Editing a minibinder against ribosomal protein uL24

The starting design is a helical, 74-residue minibinder that lays its first helix across bacterial large ribosomal subunit protein uL24. Every structure and outcome here is predicted, and none comes from measurement.

Target sequence: MRVKMHVKKGDTVLVASGKYKGRVGKVKEVLPKKYAVIVEGVNIVKKAVRVSPKYPQGGFIEKEAPLHASKVRPICPACGKPTRVRKKFLENGKKIRVCAKCGGALDTEE

Starting design: GPEDEELEDRIDDALNDFAWDFAEAESEREKERLRRRYRRRIKRLLMEMGGMSDEEADRMAFRLIRMVVPMVEQ

Structure prediction before any mutation:
């Protein structure tokens, strides 16, 4: 049995604990196997790279490193607050994420 | 179907709530209380909605808790 995280790529999240507490950013990538996310502009590290076709001069690149998902909280687009996520099945059978505080949709698909 | 997906969603919701509460905990005593509380909640879901035996549900709940917030303090 695997754990499915409540955050998705594109969500705006608040970093609620740890070194980057208070930062807000968009989720660039979700890493379910590590229970982690990559948040745009957060946890940037320098990574040494060897000479290769992708990095023909080698050197260092700056890249967001994974942040444990327990440290982030999605921000509800309707009420603007960090929120726990719940699931709701629509009448057409589709599942959406909803804000636990206000009930607003976190999945805003048109 | 939707009933199977509902169990998985409730387990996932509980685990993500556990991760949230665990991140806010300020003492090892509170962290331990949270582990026990959520282990019982997940065990109950696995038994009542998942049809697992008491022993199977408890072992699975323990594994799920450890997967989400591993006890690595080194």
């Amino acid at each position: 049995m695997r754990v499915k995280m409540h955050v998705k790529k594109g969500d705006t999240v608040l970093v609620a604990s740890g070194k980057y507490k208070g930062r807000v950013g968009k989720v660039k990538e979700v890493l379910p196997k590590k229970y982690a996310v990559i948040v745009e502009g957060v946890n940037i590290v320098k990574k040494a790279v060897r000479v290769s076709p992708k990095y023909p001069q080698g050197g260092f690149i700056e890249k967001e490193a994974p942040l444990h998902a327990s440290k982030v909280r999605p921000i509800c687009p309707a009420c603007g607050k960090p929120t726990r996520v719940r699931k709701k099945f629509l009448e057409n059978g589709k599942k959406i994420r909803v804000c636990a505080k206000c009930g607003g949709a976190l999945d805003t698909e048109e | 179907g939707p009933e199977d997906e509902e169990l998985e969603d409730r387990i996932d919701d509980a685990l993500n709530d556990f991760a949230w509460d665990f991140a806010e905990a300020e003492s090892e005593r509170e962290k331990e209380r949270l582990r026990r509380r959520y282990r019982r909640r997940i065990k109950r879901l696995l038994m009542e909605m998942g049809g697992m035996s008491d022993e199977e549900a408890d072992r699975m709940a323990f594994r799920l808790i450890r997967m989400v917030v591993p006890m690595v303090e080194q």

Along binder helix 1, E5, D9 and D13 pair with target K87 or K95, while D17, D21 and E24 meet target R73, R84 or R86. Binder N16 hydrogen-bonds to target H6, Y35 and the K4 backbone, and binder W20 rests against target R73 and P82 through R84. Helix 3 touches target M1, V3, Y35 and H68. Below, residues belong to the binder unless marked as the target's.

1. What does I11W+D13Q+L15M do? The mutant scores about level with the start, which remains the current lead. W11 reaches target M1, and M15 keeps the leucine's contact with target V3. Q13 trades a salt bridge to target K87 for packing against target R86, so gains and losses may cancel.

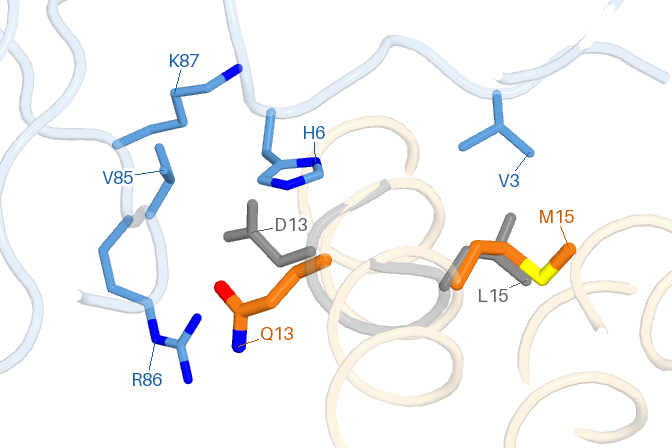
D13Q and L15M near target V3, H6, R86 and K87, with old side chains gray, new ones orange and target residues blue. Only one of the repeated predictions is pictured each time, with dashes for its possible hydrogen bonds; the text counts only contacts that most of the models share.

2. How does D9E+D12Q+W20L fare? The modelled interaction gets much stronger, and this becomes the current lead. In a shifted pose, the longer E9 adds a salt bridge to target K4, while Q12 gains hydrogen bonds to the target backbone at R2 and K4. L20 settles against target S70 and R73. Glutamine can donate hydrogen bonds where aspartate cannot, which may help, but no edit is isolated.

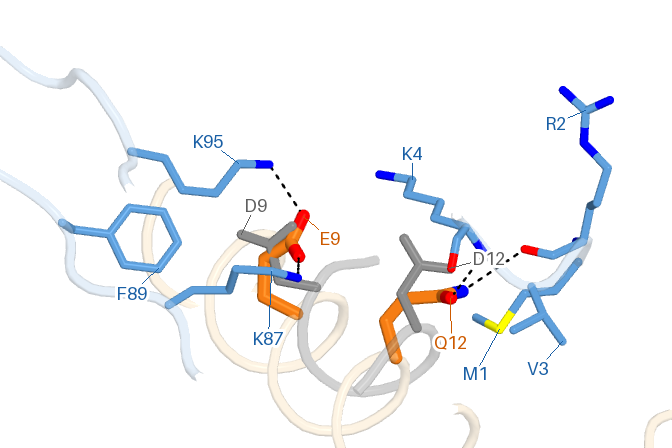
D9E and D12Q near target R2, K4, K87, F89 and K95.

3. What about N16L+D21T+A23R+V72F? It scores far below the current lead, with no reliable placement on the target. Leucine cannot reproduce N16's side-chain hydrogen bonds, and threonine lacks the charge that pairs D21 with target R84. Either could contribute.

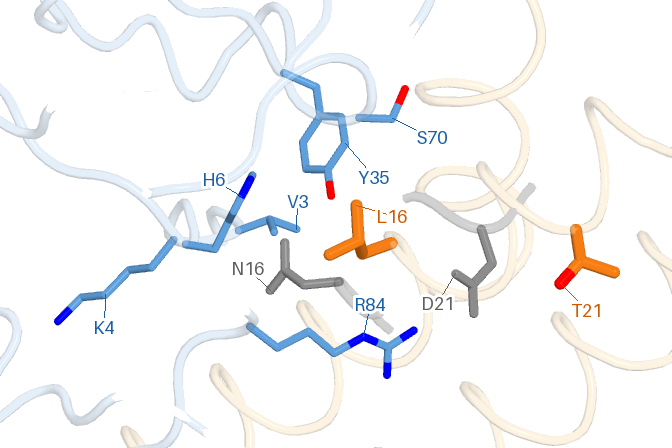
N16L and D21T with target K4, H6, Y35 and R84.

4. What follows from E5K+E6D+E9A+Q12R? These edits are predicted to destabilize the complex greatly, leaving its arrangement uncertain. E9's acid, the partner of target K4, K87 and K95, is gone, and the new positive charges plausibly repel this basic surface.

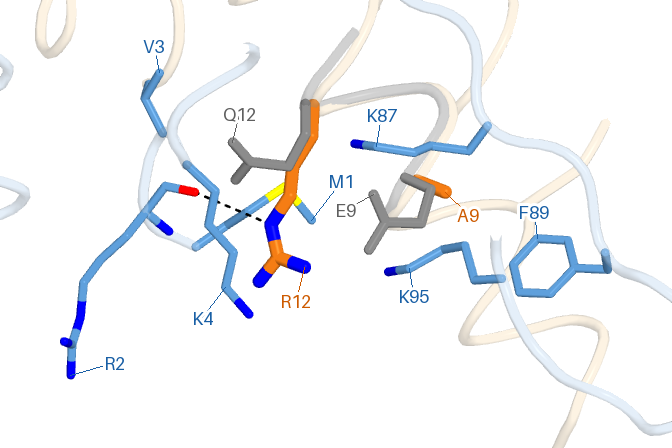
Q12R and E9A with target R2, K4, K87 and K95.

5. How does E5L+Q12E+D13G+M71R compare? The modelled interaction gets weaker. The pose shifts, and although L5 still touches target F89, E12 loses the glutamine's backbone bonds, G13 releases target R86 and K87, and R71 leaves target V3, Y35 and H68.

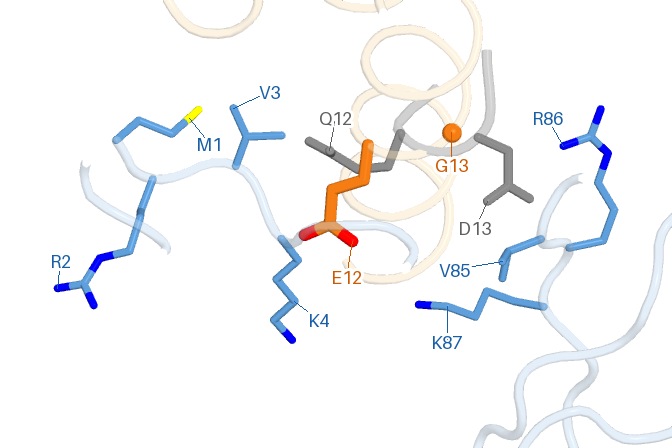
Q12E and D13G beside target R2, K4, R86 and K87.

6. What happens with D17N+E24D+V68L+Q74V? The mutant scores far below the current lead and cannot be placed with confidence. Of the replaced residues, only D17 is closely engaged, so removing its charge beside target R84 and R86 is a likely cause.

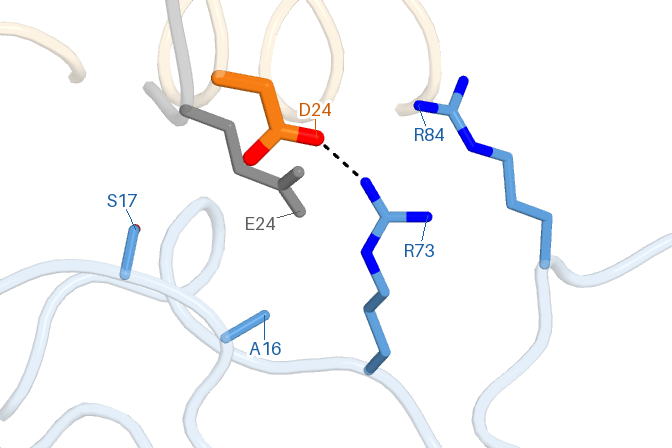
E24D with target A16, S17, R73 and R84.

7. And E5M+E8P+D17F+R41P? The modelled interaction gets much weaker, and no dependable pose emerges. The acids facing target K4, R84 and R86 at positions 8 and 17 disappear, while prolines may disrupt helices 1 and 2.

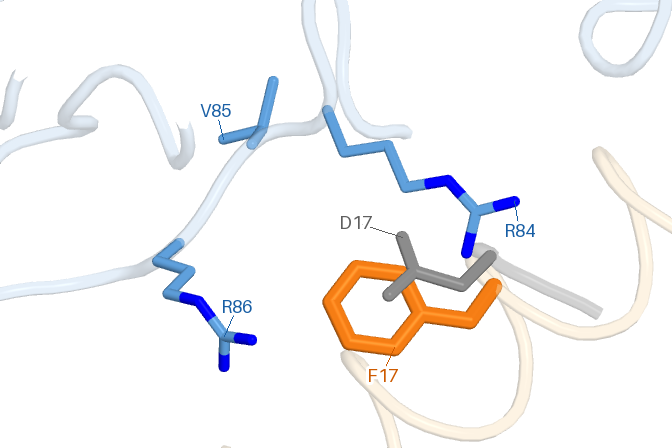
D17F with target R84, V85 and R86.

8. Where does E5A+E6R+E8L+E24Q land? It roughly ties the current lead and is not kept. L8 loses the salt bridge to target K4, A5 only grazes target F89, and Q24 gains a hydrogen bond to the target A16 backbone. These outer acids appear replaceable, at least in this combination.

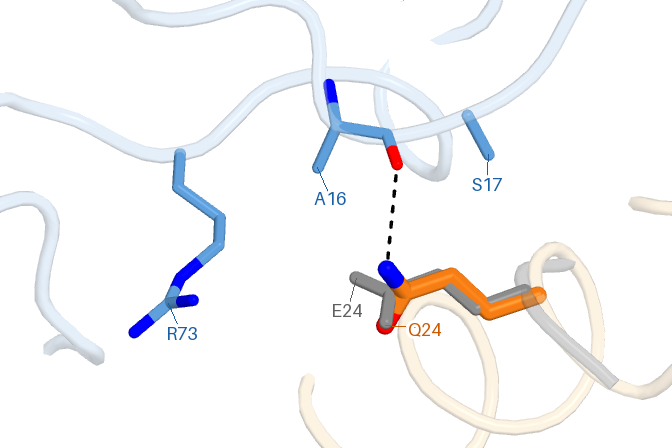
E24Q beside target A16, S17 and R73.

9. What does E6K+N16D+E24A+M71F change? It is predicted to destabilize the complex. D16 still touches target H6 but loses the asparagine's hydrogen bonds, perhaps because its side chain has no donor. F71 keeps a backbone bond to target H68 without methionine's packing against target V3 and Y35.

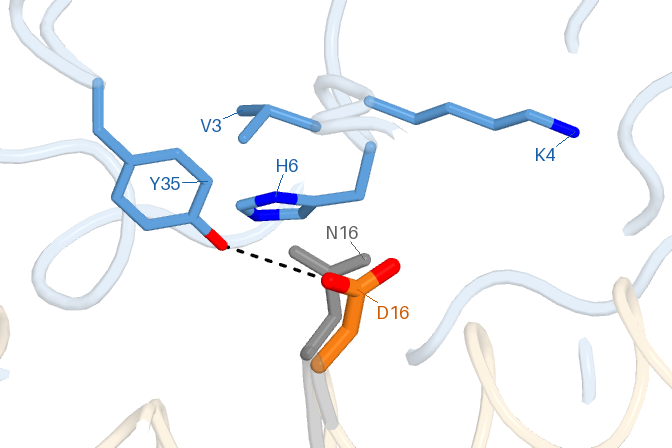
N16D among target V3, K4, H6 and Y35.

10. How about E8S+E9Y+D13N+L20Q? This mutant scores far below the current lead. The neutral replacements at 8, 9 and 13 give up salt bridges to target K4, K87 and K95, and Q20 loses target R73. Removing so much complementary charge at once is probably costly.

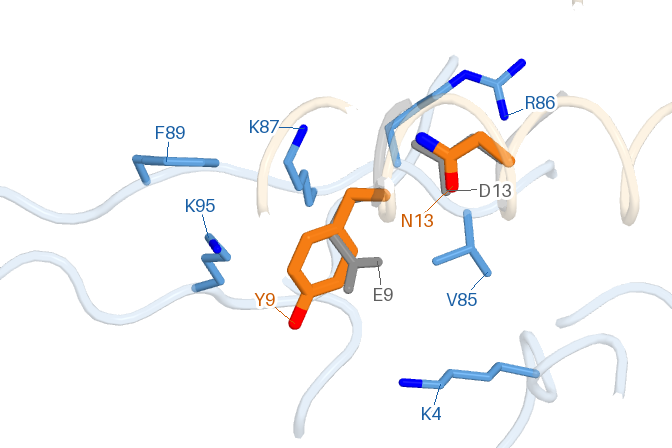
E9Y and D13N near target K4, R86, K87 and K95.

11. What comes of E6L+D13W+E24V+V72R? The modelled interaction gets weaker. W13 lies against target R86 but cannot form the salt bridge to target K87, and L6 leaves target F89. The unedited N16 also loses its bond to the target K4 backbone.

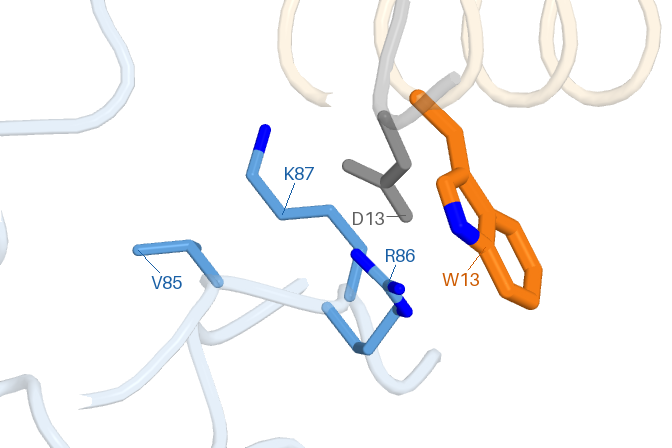
D13W beside target V85, R86 and K87.

12. What is the effect of E6D+Q12N+D17E? It is predicted to destabilize the complex severely. The shorter N12 bonds to the target backbone at K4 but no longer at R2. The longer E17 retains only the salt bridge to target R84, and D6 loses target F89. Every edit preserves its chemical group, suggesting that reach matters.

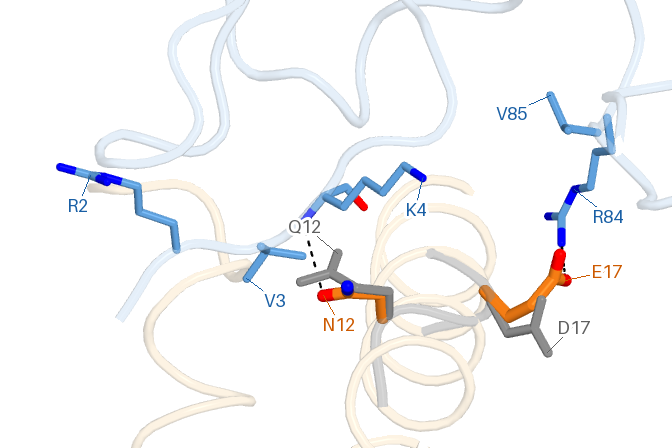
Q12N and D17E near target R2, K4 and R84, with the old binder overlaid on the new pose.

13. How does E9D+D13E+D54E+V72A do? It scores above the current lead and replaces it. E13 exchanges a salt bridge to target K87 for a hydrogen bond to that residue's backbone, while D9 keeps its salt bridge only to target K95. E54 and A72 make no lasting contact. Elsewhere, I11 meets target M1 and A19 meets target Y35 and S70, so the gain may be shared.

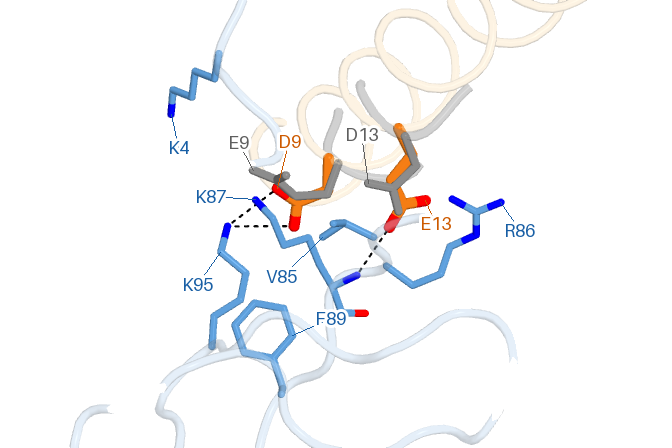
E9D and D13E near target K4, R86, K87 and K95.

14. What about P2L+E6I+V69A? The modelled interaction gets weaker. L2 gains contact with target F89, which I6 only brushes, while A69 loses a faint contact with target H68 and V68 leaves target Y35. These small changes do not clearly explain the result.

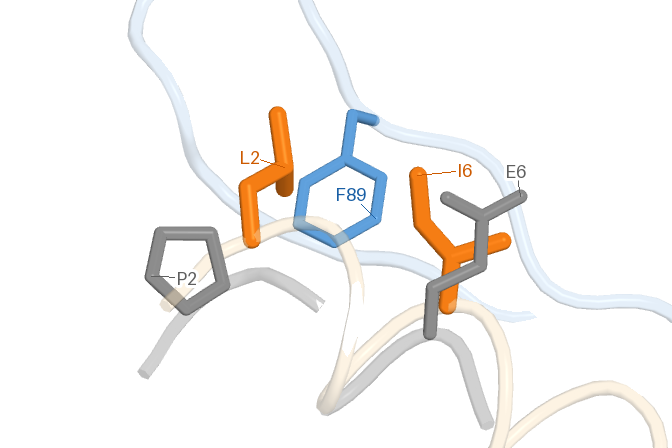
P2L and E6I beside target F89.

15. And P2L+D4L+P70A? Predicted stability is about unchanged, so the current lead stays. L2 and L4 do not engage the target, and A70 gives up proline's contact with target H68. A new bond from R10 to the target K87 backbone may offset that loss.

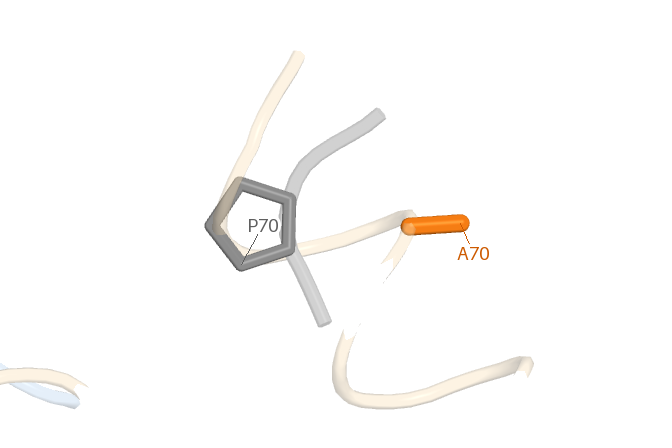
P70A, with the old binder overlaid on the new pose and no target residue close enough to draw.

16. Where does G1S+F22L+P70A+A72V land? It is predicted to stabilize the complex and becomes the current lead. S1, L22 and A70 make no lasting contact, and V72 only grazes target H68 and S70. R10 bonds to the target K87 backbone and L15 regains target V3, but both also do so in mutant 15, leaving the gain unexplained.

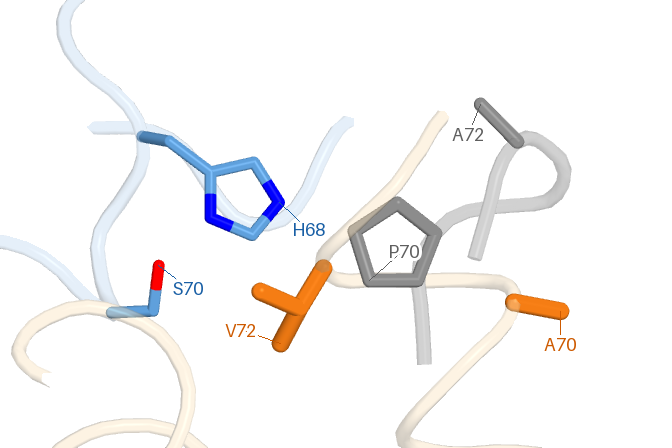
P70A and A72V near target H68 and S70, with the old binder overlaid on the new pose.

17. What happens with Q12F+E13Y+D21Y+E24I? The mutant scores far below the current lead, with no trustworthy pose. Aromatic rings replace the groups that bond to the target backbone at R2, K4 and K87 and pair with target R84, probably a poor match for these polar sites.

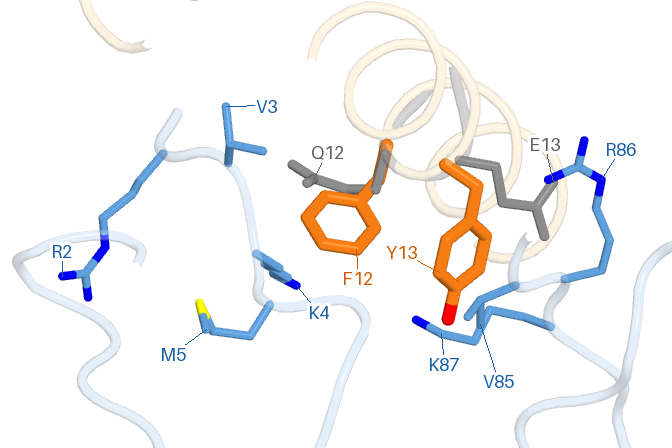
Q12F and E13Y overlaid on the earlier pose, near target R2, K4, R86 and K87.

18. How does E5D+D21K+R41I+V72P compare? The modelled interaction gets much weaker, and the binder's placement is uncertain. K21 reverses the charge facing target R84, and P72 may distort helix 3. Any relief from removing R41's positive charge near target R86 seems outweighed.

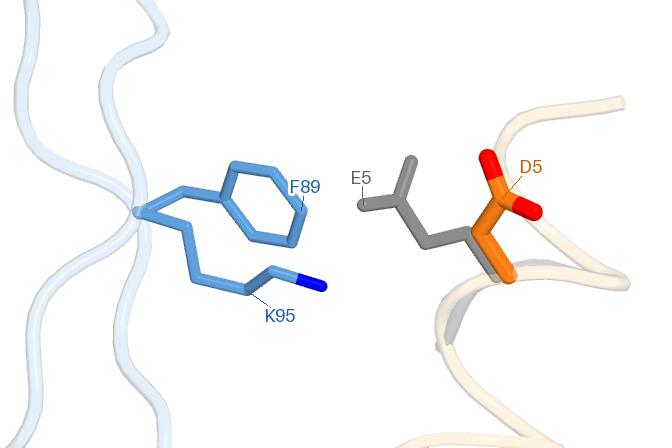
E5D overlaid on the earlier pose, near target F89 and K95.

19. What does A19Q+L20W+D21E do? It is predicted to destabilize the complex greatly. Q19 touches target S70, W20 spreads over target R73, T83 and R84, and E21 keeps its salt bridge. However, E5 leaves target F89 and R10 loses its bond to target K87, so the added bulk may unseat the rest of the helix.

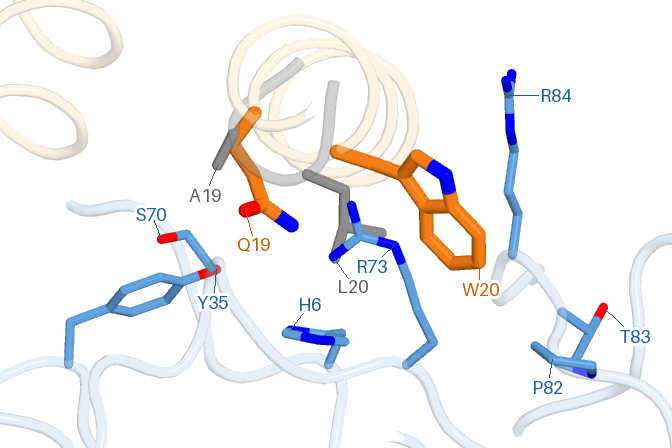
L20W and A19Q near target Y35, S70, R73, T83 and R84.

The best design is mutant 16, which scores far above the start and has a confidently predicted interface. Built through mutants 2, 13 and 16, it carries the net edits G1S+D12Q+D13E+W20L+F22L+D54E+P70A, since positions 9 and 72 return to their original residues.

Final design: SPEDEELEDRIQEALNDFALDLAEAESEREKERLRRRYRRRIKRLLMEMGGMSEEEADRMAFRLIRMVVAMVEQ

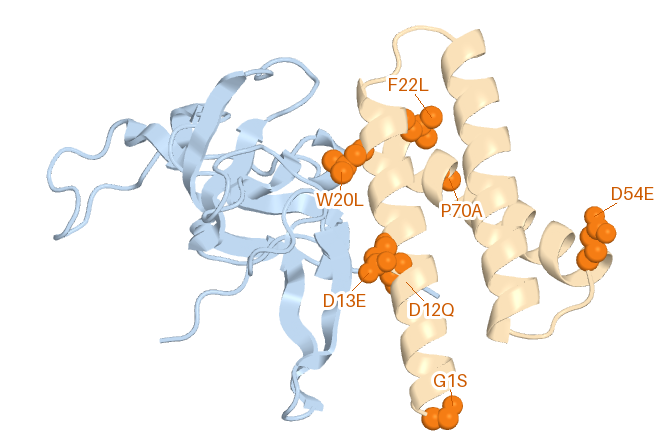
The final complex, with the target pale blue, the binder pale orange and side chains that differ from the start as orange spheres.

What does this target want from a binder? The predictions favor an acidic helix that also hydrogen-bonds to the target's backbone. Acids suit position 9 near target K87 and K95, position 13 near target R86 and K87, and positions 17 and 21 near target R84, with aspartate preferred at 17. The amides Q12 and N16 suit the target's N-terminal stretch. Moderate nonpolar side chains complete the interface: L15 on target V3, L20 on target S70 and R73, and M71 on target V3, Y35 and H68.

The predictions disfavor stripping or reversing the central acids, replacing Q12 or N16, crowding positions 19 to 21, and adding prolines within helices. Because every mutant combines edits, each single-position preference remains an inference.